Target, a GRAM domain-containing protein from Eubacteriales: MKKNLFIVSFCYHGLLGGDIIADDNAITYKTGKLTIPANLRNLEMKYTDIAGITEDRALFLPAVTIHMRSGESYKFVVFFARKRFCELLRSHGVM

Starting antibody Fv (heavy chain H: and light chain L:, each numbered sequentially; target residues have no prefix): VH: EVQLLESGGGLVQPGGSLRLSCAASGFTIGEYLMAWVRQAPGKGLEWVSLLIAGDDSAYYADSVKGRFTISRDNSKNTLFLQMNRLRVEDTAVYFCVRASGEYYSPLDLWGRGTLVTVSS VL: DIQMTQSPSTLSASVGDRVTMTCRASQTISDDLAWYQQKPGKAPKLLIYQASTLESGIPSRFSGSGSGTEFTLTISSLQPDDVATYYCQQSEFIWTFGLGTKVEIK

Folding the sequences together gives this model.
């Protein structure tokens, strides 16, 4: 469903295009780009593992940084529906 | 001065190909979401393709998937649309557009358009 | 796809009239709506974004309102220069446009 799919770029030594798909338990970033480590090409971020989010920018582009409870942070440019993306995370208890 | 200038339109037979160009000045196209929007004569506006900032990830309307390819050359600050296997229903003015970086909502910069006529 | 429905298709009014046109989205788009003006033979021009924010350089007689699924564009006092077709466009997802409202002077 398009409302659970978000067109994004992952900020990892540049902007790497892909999709975030949300389900009941997690958001998952997927990309076909091979210039990124394999474990990041299908990056699952369970809501219970997310400590919080920060709304920020990458250059002129609106971005959301996902802060994991483990200490990692993943920054994504969200090209459409950034407000709805953040609201979806909040509806699963992410602050 | 910030502007977009399209070229490459013309008359082509069904099944033919055309390559549209869009030269940008006053800003760097790689920093923005860039797109093509078309308008058939006497009709409304239809999104055709977009290319997200920072890489070559491209998205296409269902009506053009597999036939059209969007790309850019950052060294020439130019956006392209390769149109293959053209059909009569592809006849339209094709606009090069830039999405605002503020909210990815509005198309704040439009070229003047280039006419593609597909006719036998 | 998010379907955008504009009404009326054509609107005729006199110079000086207050005119209002509507745009309805098939699902909520929050305030991610833009309005464009297009004159024959020209590219569309951005008037309003985020439902109600006036683009720089656009006359203050243009205003937008609404959120969710129902939106309006208002011209407080119609001028001859406002004869054009007006399109709404959502950006909650990949863009879709309404079919336009053509504004004429009777």
């Amino acid at each position: 469903m398009k409302k659970n799919l978000f067109i994004v770029s992952f900020c990892y030594h540049g902007l790497l295009g892909g999709d975030i798909i949300a389900d009941d338990n997690a958001i998952t970033y997927k990309t076909g780009k091979l210039t990124i480590p394999a474990n990041l090409r299908n990056l699952e971020m369970k809501y219970t593992d997310i400590a919080g989010i920060t709304e920020d920018r990458a250059l002129f582009l609106p971005a959301v940084t996902i802060h994991m409870r483990s200490g990692e942070s993943y920054k994504f440019v969200v090209f459409f529906a950034r407000k709805r993306f953040c609201e979806l995370l909040r509806s699963h208890g992410v602050m | 001065e910030v502007q977009l200038l399209e070229s490459g339109g013309g008359l082509v037979q069904p099944g033919g190909s055309l390559r549209l160009s869009c030269a940008a000045s006053g800003f760097t196209i790689g920093e923005y979401l860039m797109a093509w929007v078309r308008q058939a004569p006497g009709k409304g506006l239809e999104w055709v393709s977009l290319l997200i900032a920072g890489d070559d990830s491209a998205y296409y309307a269902d009506s053009v998937k597999g036939r059209f390819t969007i790309s850019r050359d950052n060294s020439k600050n130019t956006l392209f649309l390769q149109m293959n296997r053209l059909r009569v229903e592809d006849t339209a003015v094709y606009f090069c557009v830039r999405a605002s970086g503020e909210y990815y909502s509005p198309l704040d910069l439009w070229g003047r358009g280039t006419l593609v006529t597909v006719s036998s | 796809d998010i379907q955008m429905t504009q009404s009326p298709s054509t609107l005729s009014a006199s110079v000086g009239d207050r005119v209002t046109m509507t745009c309805r989205a098939s699902q909520t788009i929050s305030d991610d709506l833009a309005w464009y003006q297009q004159k024959p033979g020209k590219a569309p021009k951005l008037l309003i974004y985020q439902a109600s924010t006036l683009e720089s350089g656009i006359p203050s007689r243009f205003s937008g309102s609404g959120s969710g699924t129902e939106f309006t564009l208002t011209i407080s006092s119609l001028q001859p220069d406002d004869v054009a077709t007006y399109y709404c466009q959502q950006s909650e997802f990949i863009w879709t446009f309404g079919l336009g409202t053509k504004v004429e002077i009777k």

All structures and binding effects here are computed, and would need experiments to confirm them.

## Mutant 1

What does L:E92->Y in CDR-L3 do to the starting design?

Result: Predicted binding is greatly reduced. The glutamate rests against A81 and forms a salt bridge with R84, a pairing that neutral tyrosine cannot supply. The tyrosine's placement is uncertain. The starting design remains the parent sequence.

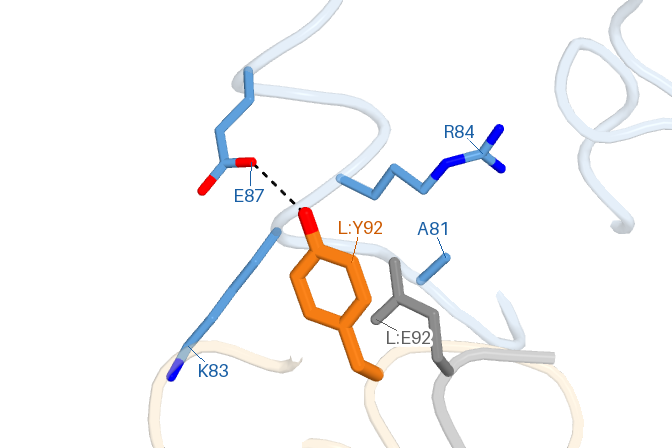
L:E92->Y near A81 and R84, with the old side chain gray, the new one orange and target residues blue. The close-ups each come from a single predicted structure, whose polar contacts are dashed; the discussion ignores those that don't recur across predictions.

## Mutant 2

How does lengthening an acidic side chain in CDR-H2, with H:D55->E, affect binding?

Result: It is predicted to weaken binding and is dropped. The aspartate contacts L16 and hydrogen-bonds to the G17 backbone. Glutamate cannot be placed reliably, but its identical charge suggests that length matters here.

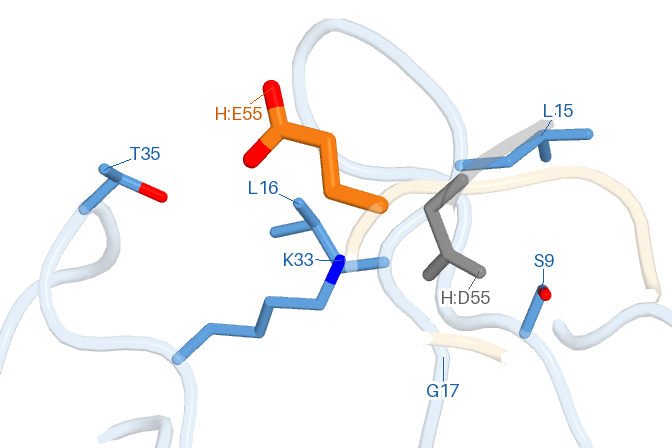
H:D55->E beside target L16, G17 and K33.

## Mutant 3

What happens when H:Y59->R puts a positive charge in CDR-H2?

Result: The modelled interaction gets stronger, and the mutation joins the parent sequence. Arginine keeps tyrosine's contact with I7 and adds a salt bridge to D19, the likely source of the gain. Nearby, H:I52 now reaches I7, and H:D55 gains packing and a backbone hydrogen bond with K33.

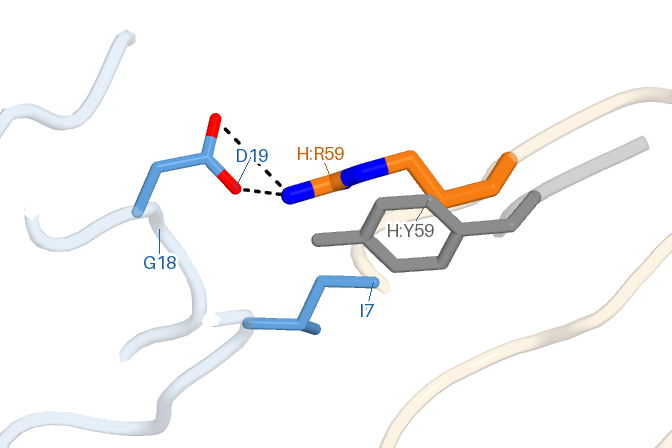
H:Y59->R with target I7, G18 and D19.

## Mutant 4

What is the effect of adding a ring to CDR-H2 through H:G54->Y?

Result: Predicted binding is essentially unchanged, so the parent sequence stays. Glycine only grazes L15, whereas tyrosine lies against L15, L59 and L61. However, H:I52 loses I7 and H:D55 loses L15 and L16, which may cancel the benefit.

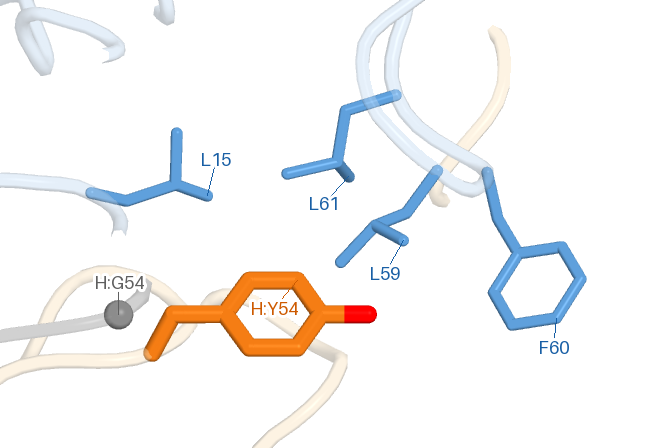
H:G54->Y among target L15, L59, F60 and L61.

## Mutant 5

How does the complex respond to a proline in CDR-L3, L:S91->P?

Result: The mutation is computed to be unfavorable and is not kept. Both residues merely brush F80 and A81. L:F93 gains contacts with K2, K3 and R84, but H:D55 lets go of K33 and H:S57 loses its hydrogen bond to G17. Proline may act indirectly by reshaping the loop.

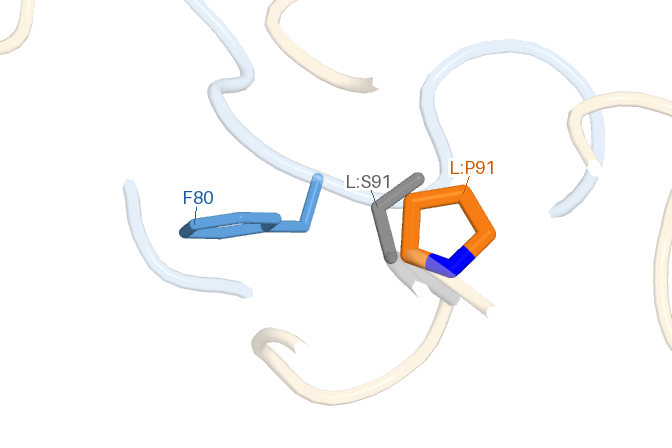
L:S91->P near target F80.

## Mutant 6

What comes of moving a side-chain branch in CDR-H2, with H:I52->L?

Result: Predicted binding is improved, and leucine is carried forward. It retains isoleucine's contacts with I7 and F79 but not G17. The backbone hydrogen bond between H:D55 and K33 disappears, as does L:E92's contact with A81. These losses do not explain the gain; leucine may simply fit the hydrophobic surface better.

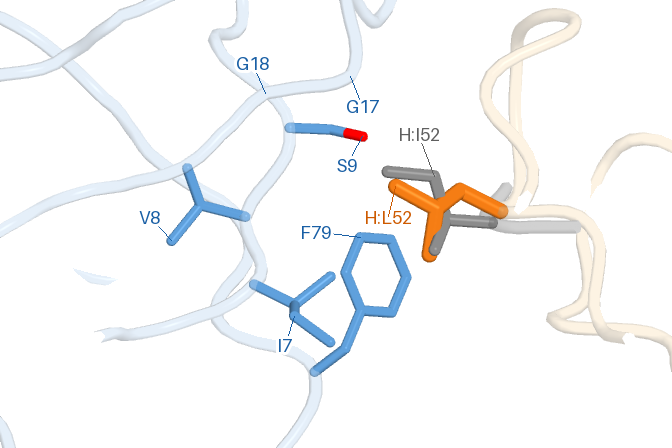
H:I52->L with target I7, G17 and F79.

## Mutant 7

What do H:G54->Y in CDR-H2, H:Y104->F in CDR-H3 and L:I94->L in CDR-L3 do together?

Result: They are predicted to stabilize the complex, and all three enter the parent sequence. H:Y54 covers L15, L59, F60 and L61, where glycine hardly reached L15. H:F104 shows no consistent contact in this model, although tyrosine met L61, P62, V77 and F79. L:L94 preserves the contacts with I7 and F80. Elsewhere, L:E92 regains A81 and H:S57 loses its hydrogen bond to G17. No single mutation can take the credit.

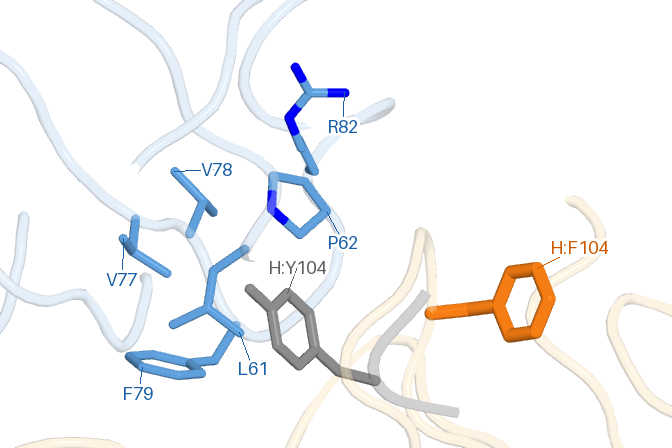
H:Y104->F near target L61, P62, V77 and F79.

## Mutant 8

How does combining H:L52->V and H:D56->Q in CDR-H2 with L:F93->Y in CDR-L3 turn out?

Result: The modelled interaction gets much weaker, and none is kept. The shorter valine holds F79 but loses I7, glutamine gives up aspartate's salt bridge to K33, and L:Y93 contacts R84 instead of L5 and I7. H:Y54 also loses F60. Each mutation's share of the cost is unknown.

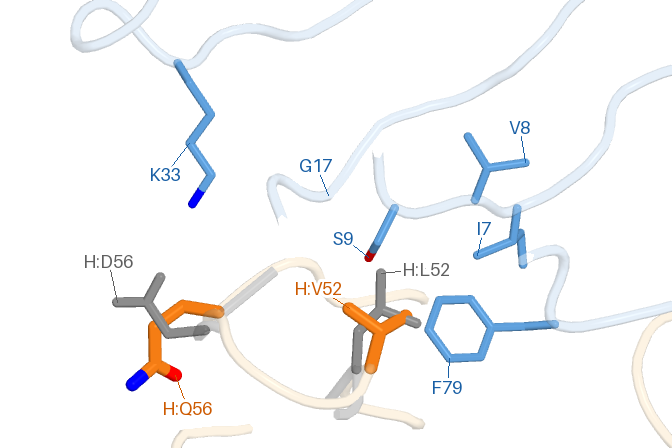
H:L52->V and H:D56->Q with target I7, K33 and F79.

## Mutant 9

What does the reversion H:L52->I do in the current parent sequence?

Result: It is predicted to weaken binding sharply, so leucine stays. Isoleucine contacts F79 but misses I7, and H:Y54 loses L59. H:D55 now leans on S9 and G17, moving its hydrogen bond from G17 to S9. Isoleucine and valine both branch next to the backbone, a shape that may suit this site poorly.

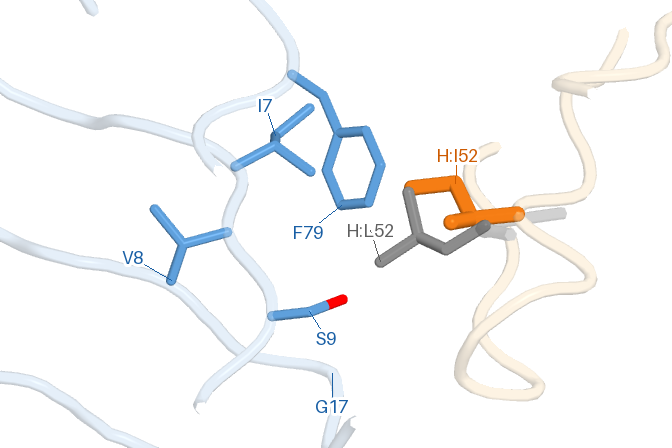
H:L52->I beside target I7, S9 and F79.

## Mutant 10

What follows when L:L94->E brings a negative charge into CDR-L3?

Result: Predicted binding is reduced, and the mutant is set aside. Leucine sits against I7 and F80, while glutamate finds no lasting partner, probably because those nonpolar side chains cannot compensate for burying a charge. The salt bridge from H:E102 to R57 is also lost.

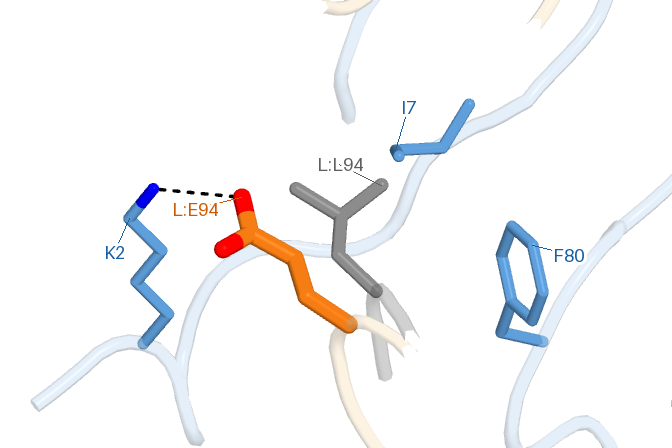
L:L94->E near target K2, I7 and F80.

## Mutant 11

How does a larger, hydrophobic residue in CDR-L3 fare with L:S91->L?

Result: It is predicted to destabilize the complex, so serine stays. Like serine, leucine only skims F80 and A81. L:F93 and L:L94 pick up M1, but H:E102 loses its salt bridge to R57. As with proline, the cost appears indirect.

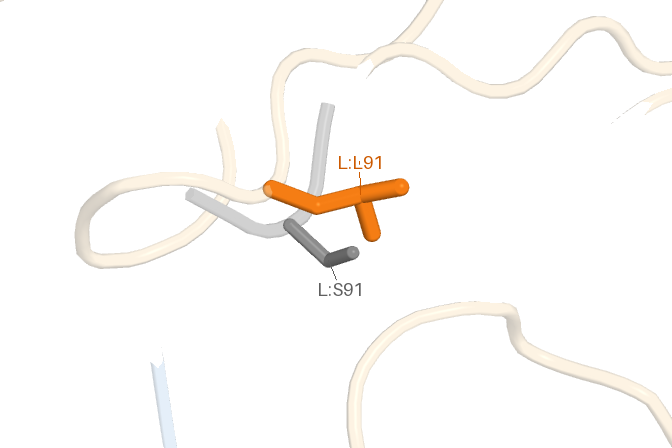
L:S91->L, with no target residue close enough to be drawn.

## Mutant 12

What does removing a CDR-H3 side chain through H:S105->G do?

Result: The mutation is computed to be favorable and joins the parent sequence. Neither residue consistently touches the target, so contacts do not explain this. Glycine permits backbone angles that serine disfavors, which might ease the loop's fit.

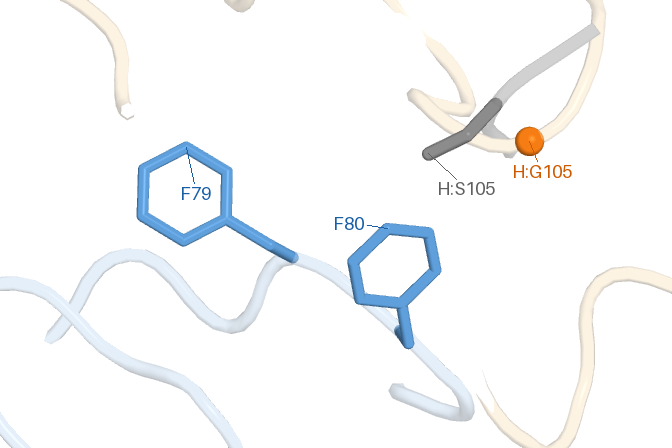
H:S105->G near target F79 and F80.

## Mutant 13

What happens when H:F104->V replaces a CDR-H3 ring with a small branched side chain?

Result: Predicted binding is greatly reduced, and phenylalanine is retained. In the model of the current parent sequence, its ring spans L61, P62, V77 and F79. Valine reaches only P62 and F79, probably leaving the patch underfilled. The salt bridges from H:E102 to R57 and L:D31 to K83 also break.

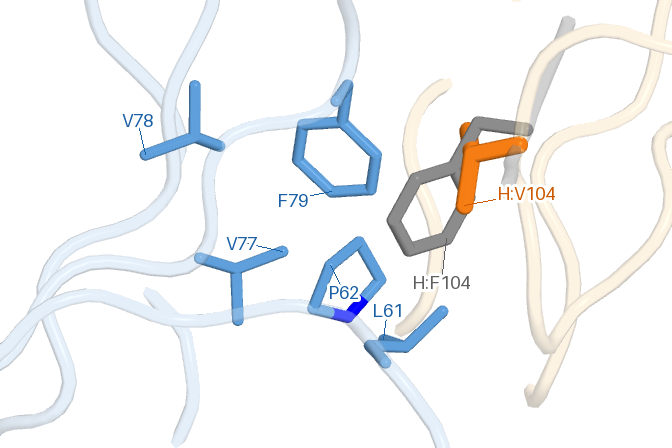
H:F104->V with target L61, P62, V77 and F79.

## Mutant 14

What is the joint effect of L:D31->W in CDR-L1 with L:L94->M and L:W95->V in CDR-L3?

Result: The set is computed to be highly unfavorable and is discarded. In the parent sequence, L:D31 pairs with K83, L:L94 contacts M1, I7 and F80, and L:W95 rests on F80. None of the replacements holds a stable contact. The antibody shifts on the target, separating H:S57 from G17, H:E102 from R57 and H:F104 from V77. The mutations' individual effects cannot be told apart.

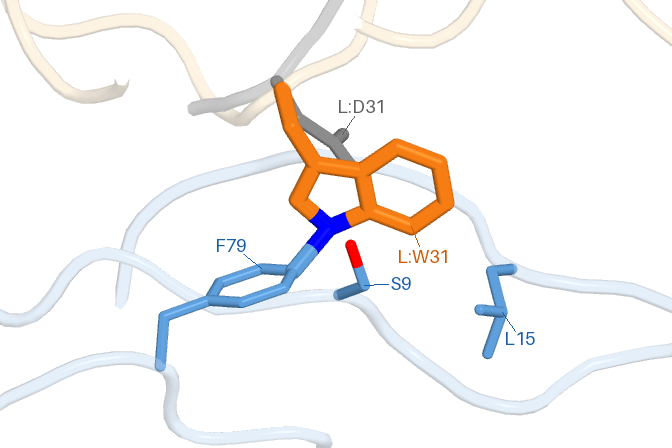
L:D31->W with target S9, L15 and F79, the old binder overlaid on the new pose.

## Mutant 15

How does a bulky aromatic residue in CDR-L3, L:L94->W, change binding?

Result: The modelled interaction gets far weaker, so leucine remains. Tryptophan keeps M1 and I7 but loses F80, and H:L33 loses F80 too. Hydrophobicity alone seems insufficient, as the large ring may disturb the packing around F80.

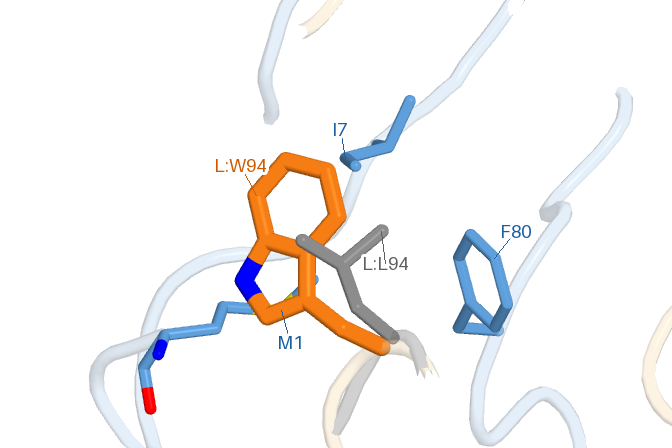
L:L94->W among target M1, I7 and F80.

## Mutant 16

What does exchanging a hydroxyl for an amide in CDR-H2, H:S57->N, do?

Result: Predicted binding is about unchanged, and serine is kept. Both residues contact G17, and asparagine adds a hydrogen bond to its backbone. That bond may only repay the cost of displacing water.

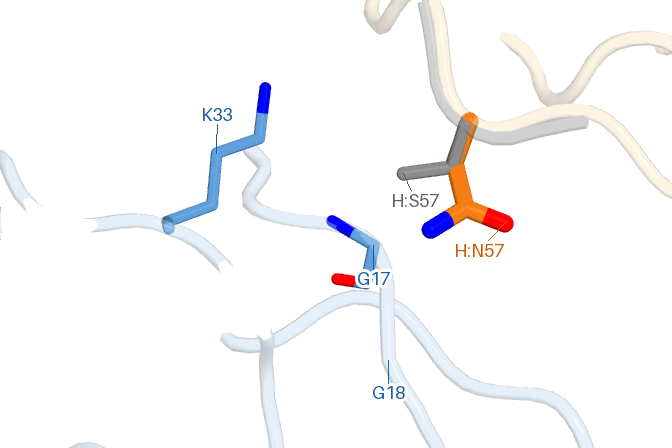
H:S57->N beside target G17, G18 and K33.

## Mutant 17

What happens when H:F104->Y restores the starting residue in CDR-H3?

Result: It is predicted to destabilize the complex severely and is not kept. Tyrosine retains P62 and F79 but loses L61 and V77. Its hydroxyl may be awkward on this nonpolar patch, although tyrosine reached all of these residues earlier, so the penalty may depend on the surrounding mutations.

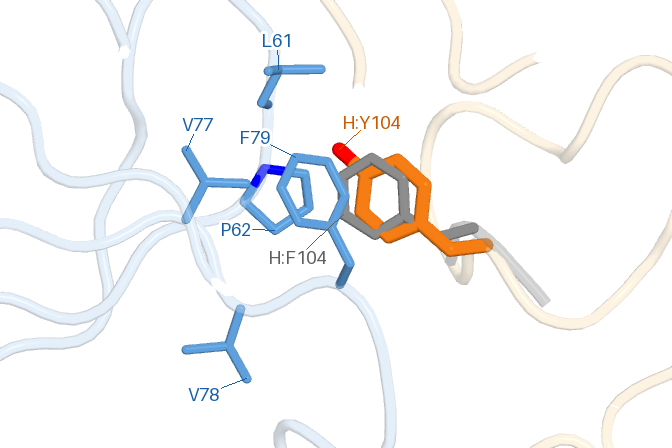
H:F104->Y with target L61, P62, V77 and F79.

## The final design and what the target wants

Mutant 12 is the best overall, with predicted binding greatly improved over the start. It carries H:I52->L, H:G54->Y, H:Y59->R, H:Y104->F, H:S105->G and L:I94->L.

Final sequence: VH: EVQLLESGGGLVQPGGSLRLSCAASGFTIGEYLMAWVRQAPGKGLEWVSLLLAYDDSARYADSVKGRFTISRDNSKNTLFLQMNRLRVEDTAVYFCVRASGEYFGPLDLWGRGTLVTVSS VL: DIQMTQSPSTLSASVGDRVTMTCRASQTISDDLAWYQQKPGKAPKLLIYQASTLESGIPSRFSGSGSGTEFTLTISSLQPDDVATYYCQQSEFLWTFGLGTKVEIK

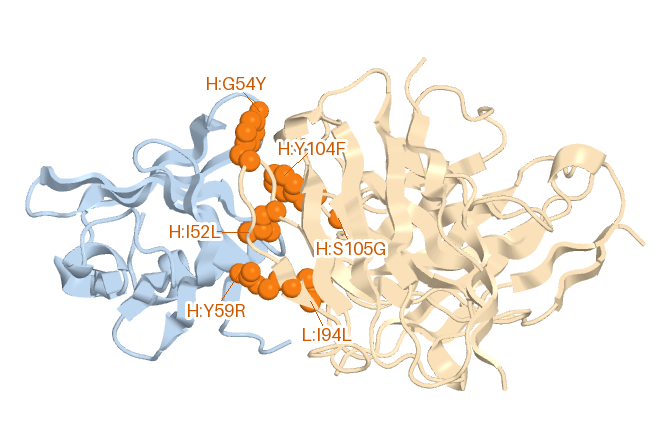
The final complex, with the target pale blue, the binder pale orange and side chains that differ from the start as orange spheres.

The predictions favor closely fitted hydrophobic side chains over I7, F79 and F80: leucines at H:52 and L:94, alongside H:L33, H:L50 and L:W95. They favor phenylalanine at H:104 against L61, P62, V77 and F79, with glycine next to it at H:105. H:Y54 covers L15, L59 and L61, although it brings no predicted gain when introduced alone.

Around this core, the models favor complementary charges. Single mutations support H:R59 facing D19 and L:E92 facing R84, as well as the short aspartate at H:55, which meets the G17 backbone and K33. The salt bridges from H:E102 to R57 and L:D31 to K83 are present but not tested in isolation.

The predictions argue against isoleucine at H:52, glutamate at H:55, valine or tyrosine at H:104, proline or leucine at L:91, tyrosine at L:92, and glutamate or tryptophan at L:94. Even near-identical side chains can differ greatly in predicted binding, and an added contact does not guarantee a gain.